# Comparing antibody Fv variants against a bacterial transposase

Target, a bacterial transposase: MLIEDYFQQVQMLLASSAIVKIFNLDCDRRGMYEGFIRGKIDFPDNSFLYFREFVYTEISIDRKMYSYQYMNSQKDLIFRYDNTEHHRKLNLPTFPHHKHDGSEDNVIKSDAPFLAEVLNEVKKILG

Starting Fv, numbered sequentially along each chain: VH: QVQLQQSGPRLVRPSQTLSLTCAISGDSISNSEHHWSWIRQSPSRGLEWLGRTEVYYIGYNDYAVSVKSRITVNPDTSRNQFTLQLNSVTPEDTALYYCARGKQIDFFSYFDYWGQGTLVTVSS VL: QSALTQPASVSGSPGQSITISCTGTSSVNIFDNWISWYQQHPDKAPKVLLYDDNKRPSGVSSRFSGSKSGNTASLTISGLQAEDQADYHCSSYDGLFIWVFGGGTKLTVL

Predicted complex (target, then binder):
């Protein structure tokens, strides 16, 4: 799909999500099928999600880089999904995909969720 | 031992392109833990981040809104260096220009190594 | 114009403690951001003193400490020494690859 179609899908996902109070997106087209998207999403309890993706969309949605970081209103980390290679020594079966669960130091395997699945995880936490 | 060595002209005419080079030793421009920035300093504006590049995630650059229409930061993996190009300069672009390494610690980042600085004067 | 406000200058005597403030503006809320502090001696590049509001890189003296309350971050220098005479810069990282700096503070040690 065109990169601008992907950007519109992300915008529509956030605009249609009942748990999203406010969101800000910055979309940067790098080519016809290539771009960077980043955003901040605020939730009703003043928790927030930062996310960023560098994505290639020609054949499939291929996130070359992503990070989804969910924090409470005091900036305490609740979880982060990312695909950085910082944790190679852990030999996770999902490397480079990993999750920080509850703290920076608790690094576990990740299902490499997309933004919609991350929002569903936030929805469960919100209750 | 990490060093950032800057080179480039120190005098640029208005409307021309400012070009600077930062050579990296003791580290790789492709290091997944690092990204590479240009930061300038003037008496009136203090320190001002201009833009960054990294090669870990392929072709990924970010630029400050104030210069986004005029700036390009290019990595050169074969020479282990990166460049700044700032188009259509005016006297307000007169500043001390630094290259800097950004250290990525999970989601947050700071600049741990800086070049020696290059004072660029934009004047006719 | 800087997105962050710092006092233009502060002064202190050797052995005293001083605090340098860094305050967000209406356009930049630093409460949700990560604050770093840089020291810059004359004709030298900046050197990081603190990151993530209050963390010290290896090799930085424990005389430098940081805090943040609301929209104001603070650098405290205890036991002032002559070599602390320098410019001090705060920066804010938004977690989305945008950095802004304060205008800088000149510290004079009398």

All structures and binding effects here were computed and would need confirming by experiment.

## 1. Heavy-chain Y56L + light-chain L96D

Introduced into the starting Fv, heavy-chain Y56L + light-chain L96D was a predicted setback for binding. The pair removed an aromatic ring from CDR-H2 and put a negative charge in CDR-L3. Neither design could be placed reliably on the target, so contacts could not explain the loss, and neither edit could be blamed alone. The starting Fv remained the incumbent, the best design so far.

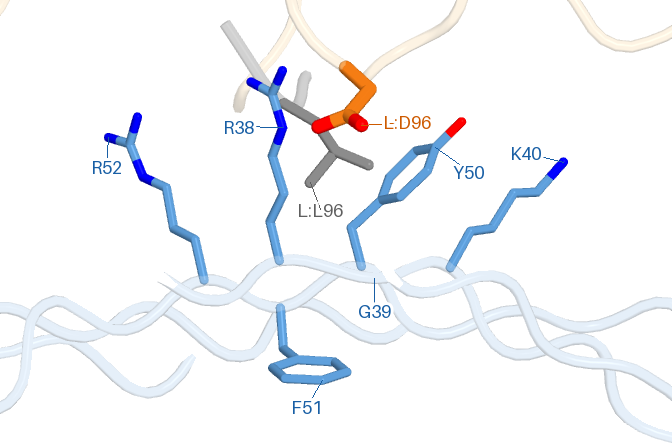
Light-chain L96D, with the old side chain in gray, the new one in orange, and target residues including R38, K40 and Y50 in blue. These views use one predicted model apiece and draw its polar contacts as dashes; the description keeps to bonds found in a majority of the models.

## 2. Heavy-chain Y56M

With heavy-chain Y56M, binding was predicted to be essentially untouched. A flexible thioether replaced the phenol in CDR-H2, but the binding geometry stayed uncertain, so the tie said little about this position's preferences. The edit was not kept.

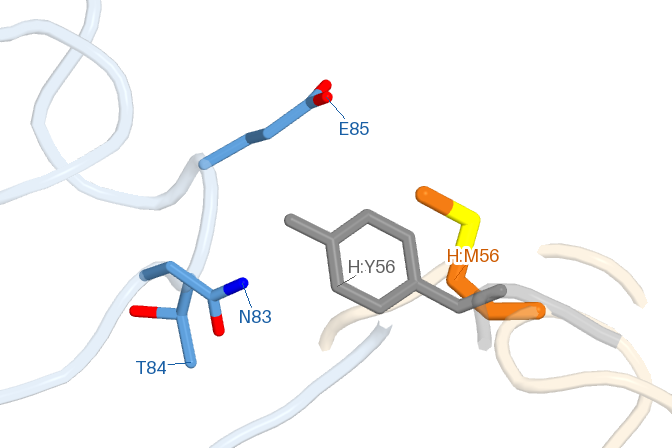
Heavy-chain Y56M with target N83, T84 and E85.

## 3. Light-chain W34L

In silico, light-chain W34L did not appreciably alter affinity. Trading the CDR-L1 indole for a smaller aliphatic group still gave no dependable complex to interpret, and the incumbent stayed.

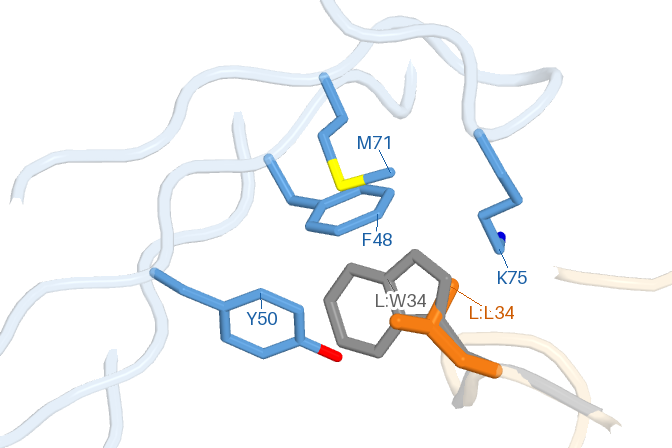
Light-chain W34L with target F48, Y50, M71 and K75, the old binder overlaid on the new pose.

## 4. Heavy-chain S32Y

The heavy-chain S32Y mutant versus the incumbent: they were predicted to bind about the same. The much larger CDR-H1 side chain left the Fv's placement unresolved, and it was not carried forward.

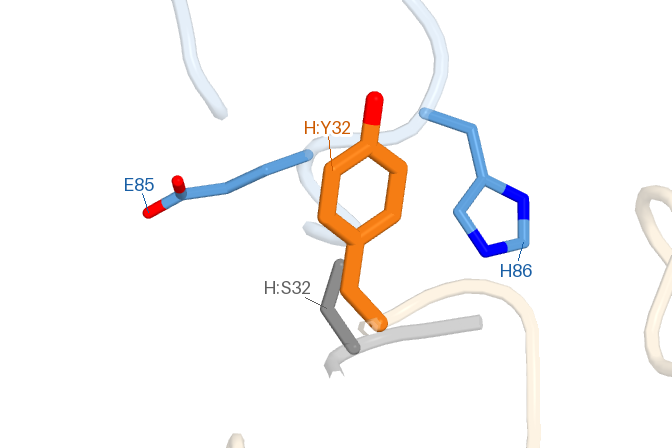
Heavy-chain S32Y with target E85 and H86.

## 5. Heavy-chain I58Y + light-chain F31G

Introduced together, heavy-chain I58Y + light-chain F31G gave a large improvement in predicted binding. The Fv now had a well-defined position, with heavy-chain Y58 in CDR-H2 resting against target F54, K64 and M65. A tyrosine ring suits such a patch, which offers another ring, a methionine and the hydrocarbon stretch of a lysine.

Light-chain G31 in CDR-L1 made no consistent target contact, though losing the phenylalanine may have relieved crowding or changed the loop's shape. This mutant could not separate the two contributions. Both edits went into the new incumbent.

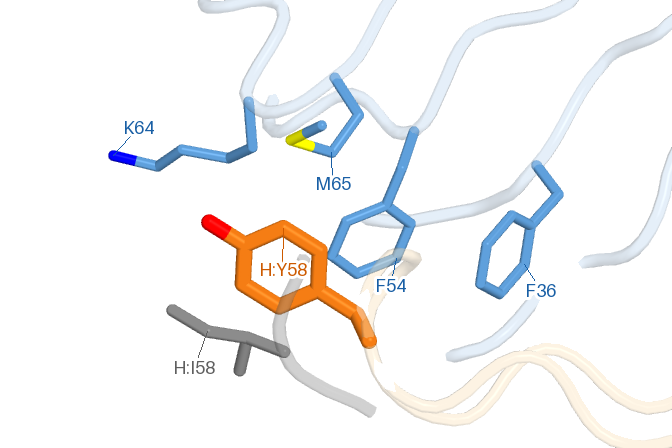
Heavy-chain I58Y with target F36, F54, K64 and M65.

## 6. Heavy-chain F107L

With heavy-chain F107L, binding was expected to be compromised. The CDR-H3 phenylalanine had lain across target strand residues Y50, F51, R52, S67 and Q69, whereas leucine met only target M71. Heavy-chain D106 picked up contact with target E104, but that apparently could not replace a flat ring spread over the sheet. The phenylalanine stayed.

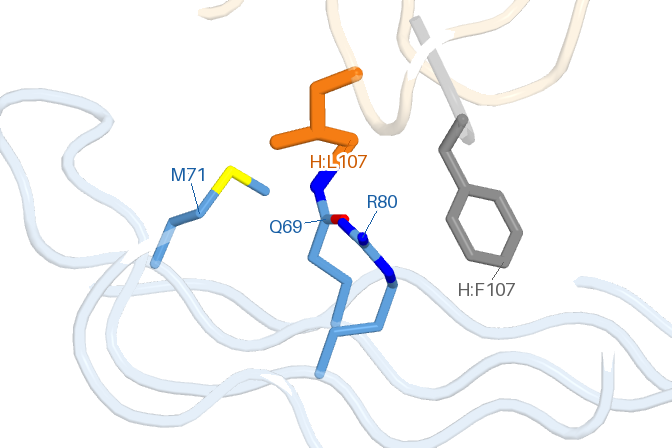
Heavy-chain F107L with target Q69, M71 and R80, the old binder overlaid on the new pose.

## 7. Light-chain L96F

In silico, light-chain L96F lowered affinity. Its own contacts did not explain why: both CDR-L3 residues touched target R38, G39, K40 and Y50 and made a backbone hydrogen bond to that arginine.

Elsewhere, heavy-chain E54 lost its salt bridge to target R52, and heavy-chain F107 lost target F51. The bulkier ring may have shifted the interface at a cost that new contacts, such as heavy-chain Y60 against target R30, did not repay. Leucine was retained.

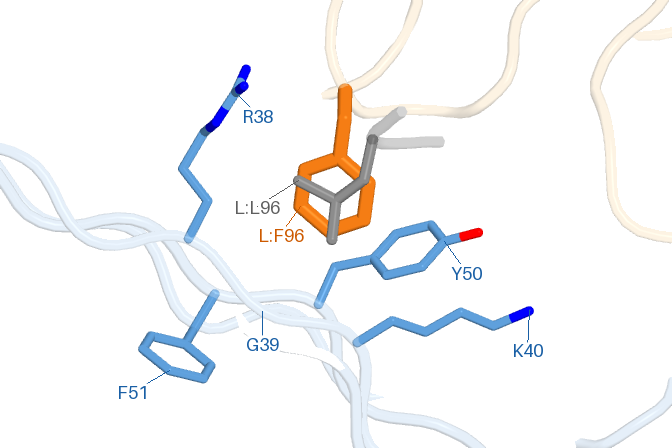
Light-chain L96F with target R38, G39, K40 and Y50.

## 8. Heavy-chain Y58V

Set against the incumbent, the heavy-chain Y58V mutant was predicted to bind far more weakly. Valine kept none of the tyrosine's packing with target F54, K64 and M65, probably because it was too short to reach. Heavy-chain F107 also came away from target F51, and light-chain F97 from target N24 and L25. This single edit pointed to the tyrosine as an anchor, and the incumbent stood.

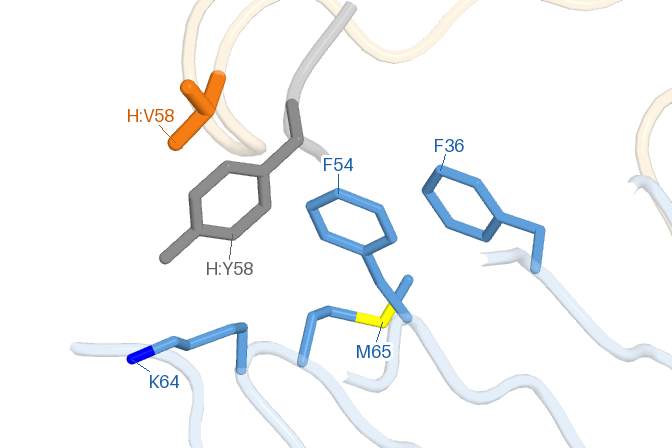
Heavy-chain Y58V with target F36, F54, K64 and M65.

## 9. Heavy-chain Y56L

Introduced alone into the incumbent, heavy-chain Y56L was a setback for modelled binding. Tyrosine had contacted target M65 and T84 and hydrogen-bonded to the backbone of target E85. Leucine, shorter and without a hydroxyl, found no lasting partner, and a new salt bridge from light-chain D32 to target K40 did not rescue it.

The tyrosine was kept. Methionine may have been tolerated here earlier because the starting Fv had no settled interface to lose.

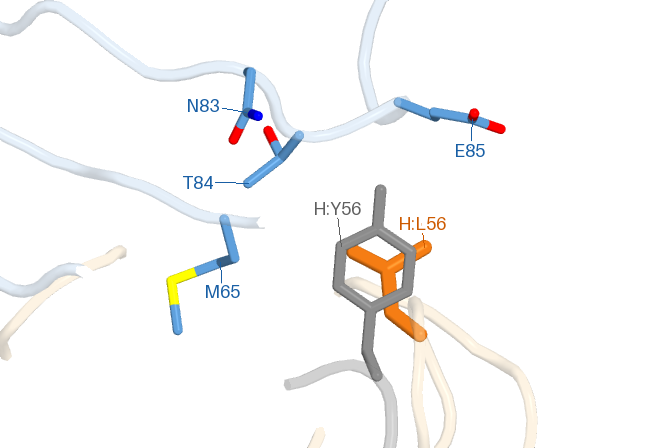
Heavy-chain Y56L with target M65, N83, T84 and E85.

## 10. Heavy-chain I105A

With heavy-chain I105A, binding was expected to stay about the same. Neither side chain engaged the target consistently, which plausibly explained why trimming this CDR-H3 position cost so little. The incumbent was unchanged.

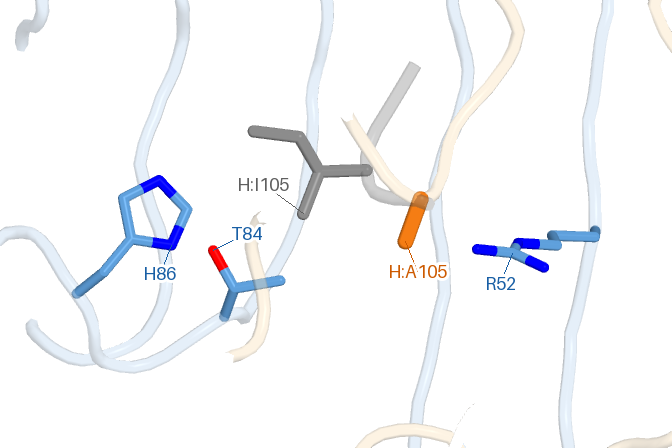
Heavy-chain I105A with target R52, T84 and H86.

## 11. Heavy-chain D106G

In silico, heavy-chain D106G raised affinity. The CDR-H3 aspartate had formed a salt bridge with target R80 but also sat near the negative charge of target E104. Glycine only grazed target Q69 and R80, and light-chain W34 lost contact with target K75.

Relief from repulsion, a lower cost of shedding water or extra backbone freedom may have outweighed those losses. A salt bridge has to be judged along with its surroundings. This mutant became the incumbent.

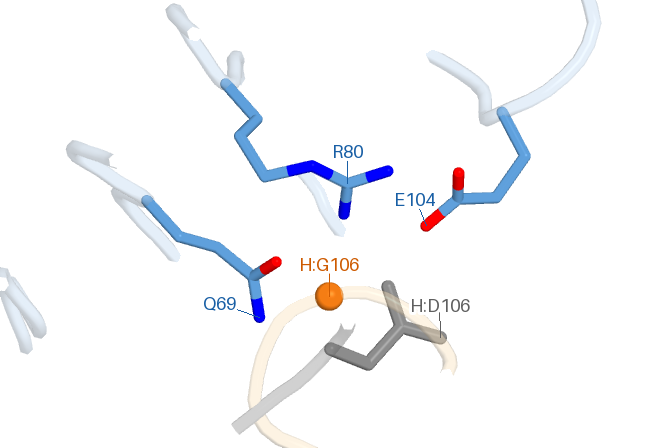
Heavy-chain D106G with target Q69, R80 and E104.

## 12. Light-chain W34Q

The light-chain W34Q mutant versus the incumbent: the mutant was predicted to bind more weakly. Tryptophan had covered target Y50 and M71, while glutamine merely brushed the tyrosine. Heavy-chain F107 gained a backbone hydrogen bond to target Q69 and heavy-chain F108 reached target M71, but the broad hydrophobic indole was apparently worth more.

Tryptophan stayed. The earlier tie with leucine came without a defined complex, so it did not establish leucine as a substitute.

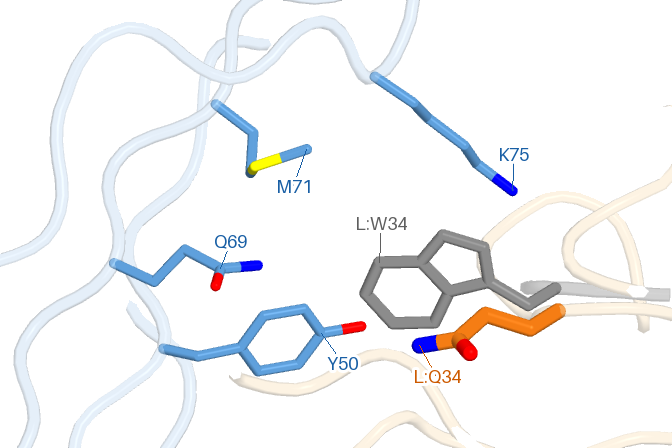
Light-chain W34Q with target Y50, Q69, M71 and K75.

## 13. Light-chain F97G

Introduced into the incumbent, light-chain F97G was roughly neutral for predicted binding. The CDR-L3 ring had leaned on target D26 and R38. Glycine hardly reached the arginine, and light-chain L96 lost target K40. Packing against these charged residues perhaps contributed little, or loop flexibility made up the difference. The edit was not adopted.

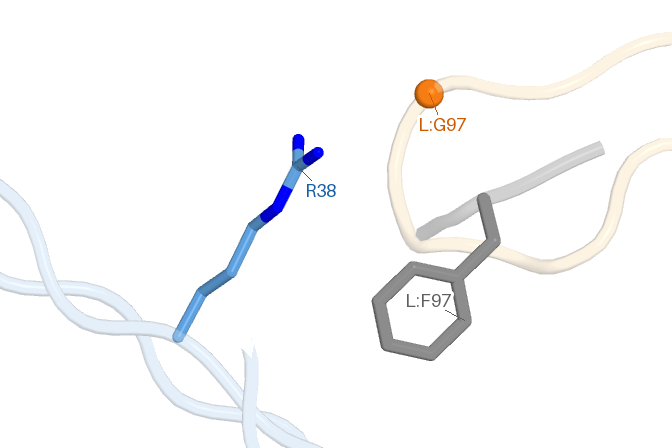
Light-chain F97G with target R38, the old binder overlaid on the new pose.

## 14. Heavy-chain Y57R + Y60W

With heavy-chain Y57R + Y60W, binding was predicted to be much as before. At heavy-chain position 57, packing against target R52, M65 and T84 gave way to glancing contacts with target K64, N83 and E85. Heavy-chain W60 still lay against target F36 and R38 and added target R52, but lacked the tyrosine's hydrogen bond to target R38. Light-chain L96 also lost its backbone bond to that residue.

Gains and losses may have cancelled, though neither CDR-H2 edit was tested alone. Both tyrosines stayed.

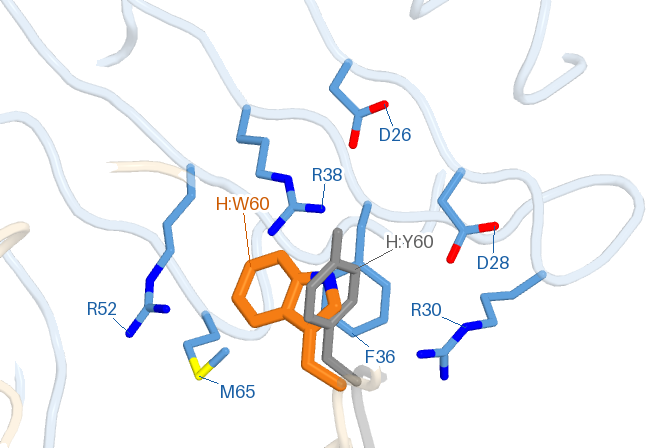
Heavy-chain Y60W with target residues including D26, F36, R38 and R52.

## 15. Heavy-chain Y58E

In silico, heavy-chain Y58E reduced affinity. Packing with target F54, K64 and M65 disappeared, and the glutamate ended up near the like-charged target E34 without pairing with the lysine. Heavy-chain Y56 also lost its hold on target T84 and the E85 backbone. As with valine, the likely problem was the missing ring, here accompanied by repulsion. The edit was dropped.

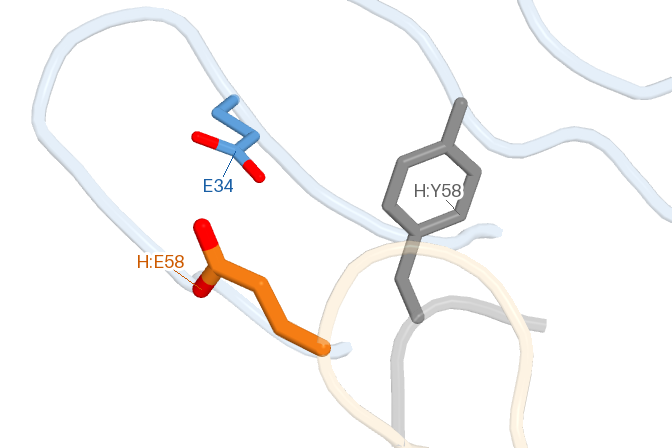
Heavy-chain Y58E with target E34, the old binder overlaid on the new pose.

## 16. Light-chain L96K

Compared with the incumbent, the light-chain L96K mutant was computed to bind more weakly. Lysine kept contact with target Y50 but lost target R38, G39 and K40, along with the backbone hydrogen bond. A positive charge was probably unwelcome beside those basic residues. Taken with the phenylalanine result, this suggested a site for a medium-sized nonpolar side chain, and leucine remained.

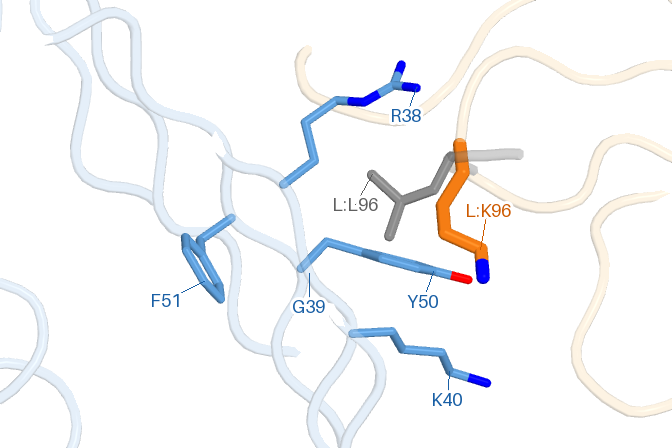
Light-chain L96K with target R38, G39, K40 and Y50.

## 17. Heavy-chain F108Q

Introduced into the incumbent, heavy-chain F108Q was an improvement for predicted binding. The CDR-H3 phenylalanine had lacked a stable target contact, whereas glutamine hydrogen-bonded to target Q69. Amides pair well because each can both donate and accept.

New hydrogen bonds also joined heavy-chain Y60 to target D26 and light-chain W34 to target Y50, and the tryptophan regained target K75. These gains presumably outweighed the loss of heavy-chain Y57's contact with target R52 and light-chain L96's contacts with target R38 and K40. The edit was kept.

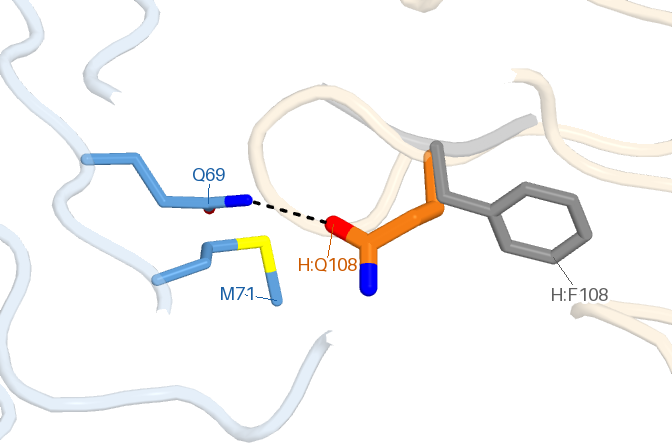
Heavy-chain F108Q with target Q69 and M71.

## The best design and what the target favored

The best design carried heavy-chain I58Y + D106G + F108Q and light-chain F31G, and was predicted to bind far better than the starting Fv.

Final sequence: VH: QVQLQQSGPRLVRPSQTLSLTCAISGDSISNSEHHWSWIRQSPSRGLEWLGRTEVYYYGYNDYAVSVKSRITVNPDTSRNQFTLQLNSVTPEDTALYYCARGKQIGFQSYFDYWGQGTLVTVSS VL: QSALTQPASVSGSPGQSITISCTGTSSVNIGDNWISWYQQHPDKAPKVLLYDDNKRPSGVSSRFSGSKSGNTASLTISGLQAEDQADYHCSSYDGLFIWVFGGGTKLTVL

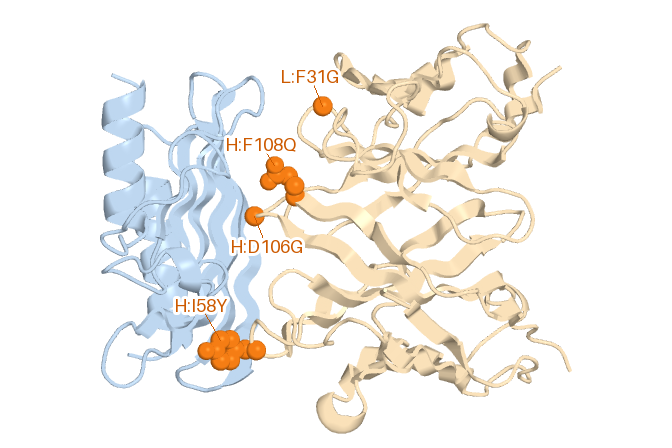
The final complex, with the target in pale blue, the binder in pale orange and side chains that differ from the start as orange spheres.

The predictions favored aromatic side chains laid against the target's strands: heavy-chain Y58 on target F54, K64 and M65, heavy-chain F107 across target Y50 to R52, and light-chain W34 on target Y50 and M71. They also favored tyrosine at heavy-chain 56 to reach the target E85 backbone, and leucine at light-chain 96. In CDR-H3, glycine was preferred to aspartate at 106, and a hydrogen-bonding glutamine to phenylalanine at 108.

In the final model, heavy-chain E54 and D62 formed salt bridges with target R52 and R38, and light-chain D32 and D53 with target K40 and K75, although no mutant tested those acids. Heavy-chain I105 and light-chain F97 each tolerated trimming. The predictions argued against shrinking the aromatic anchors, adding bulk or positive charge at light-chain 96, and placing acidic side chains near target E34 or E104.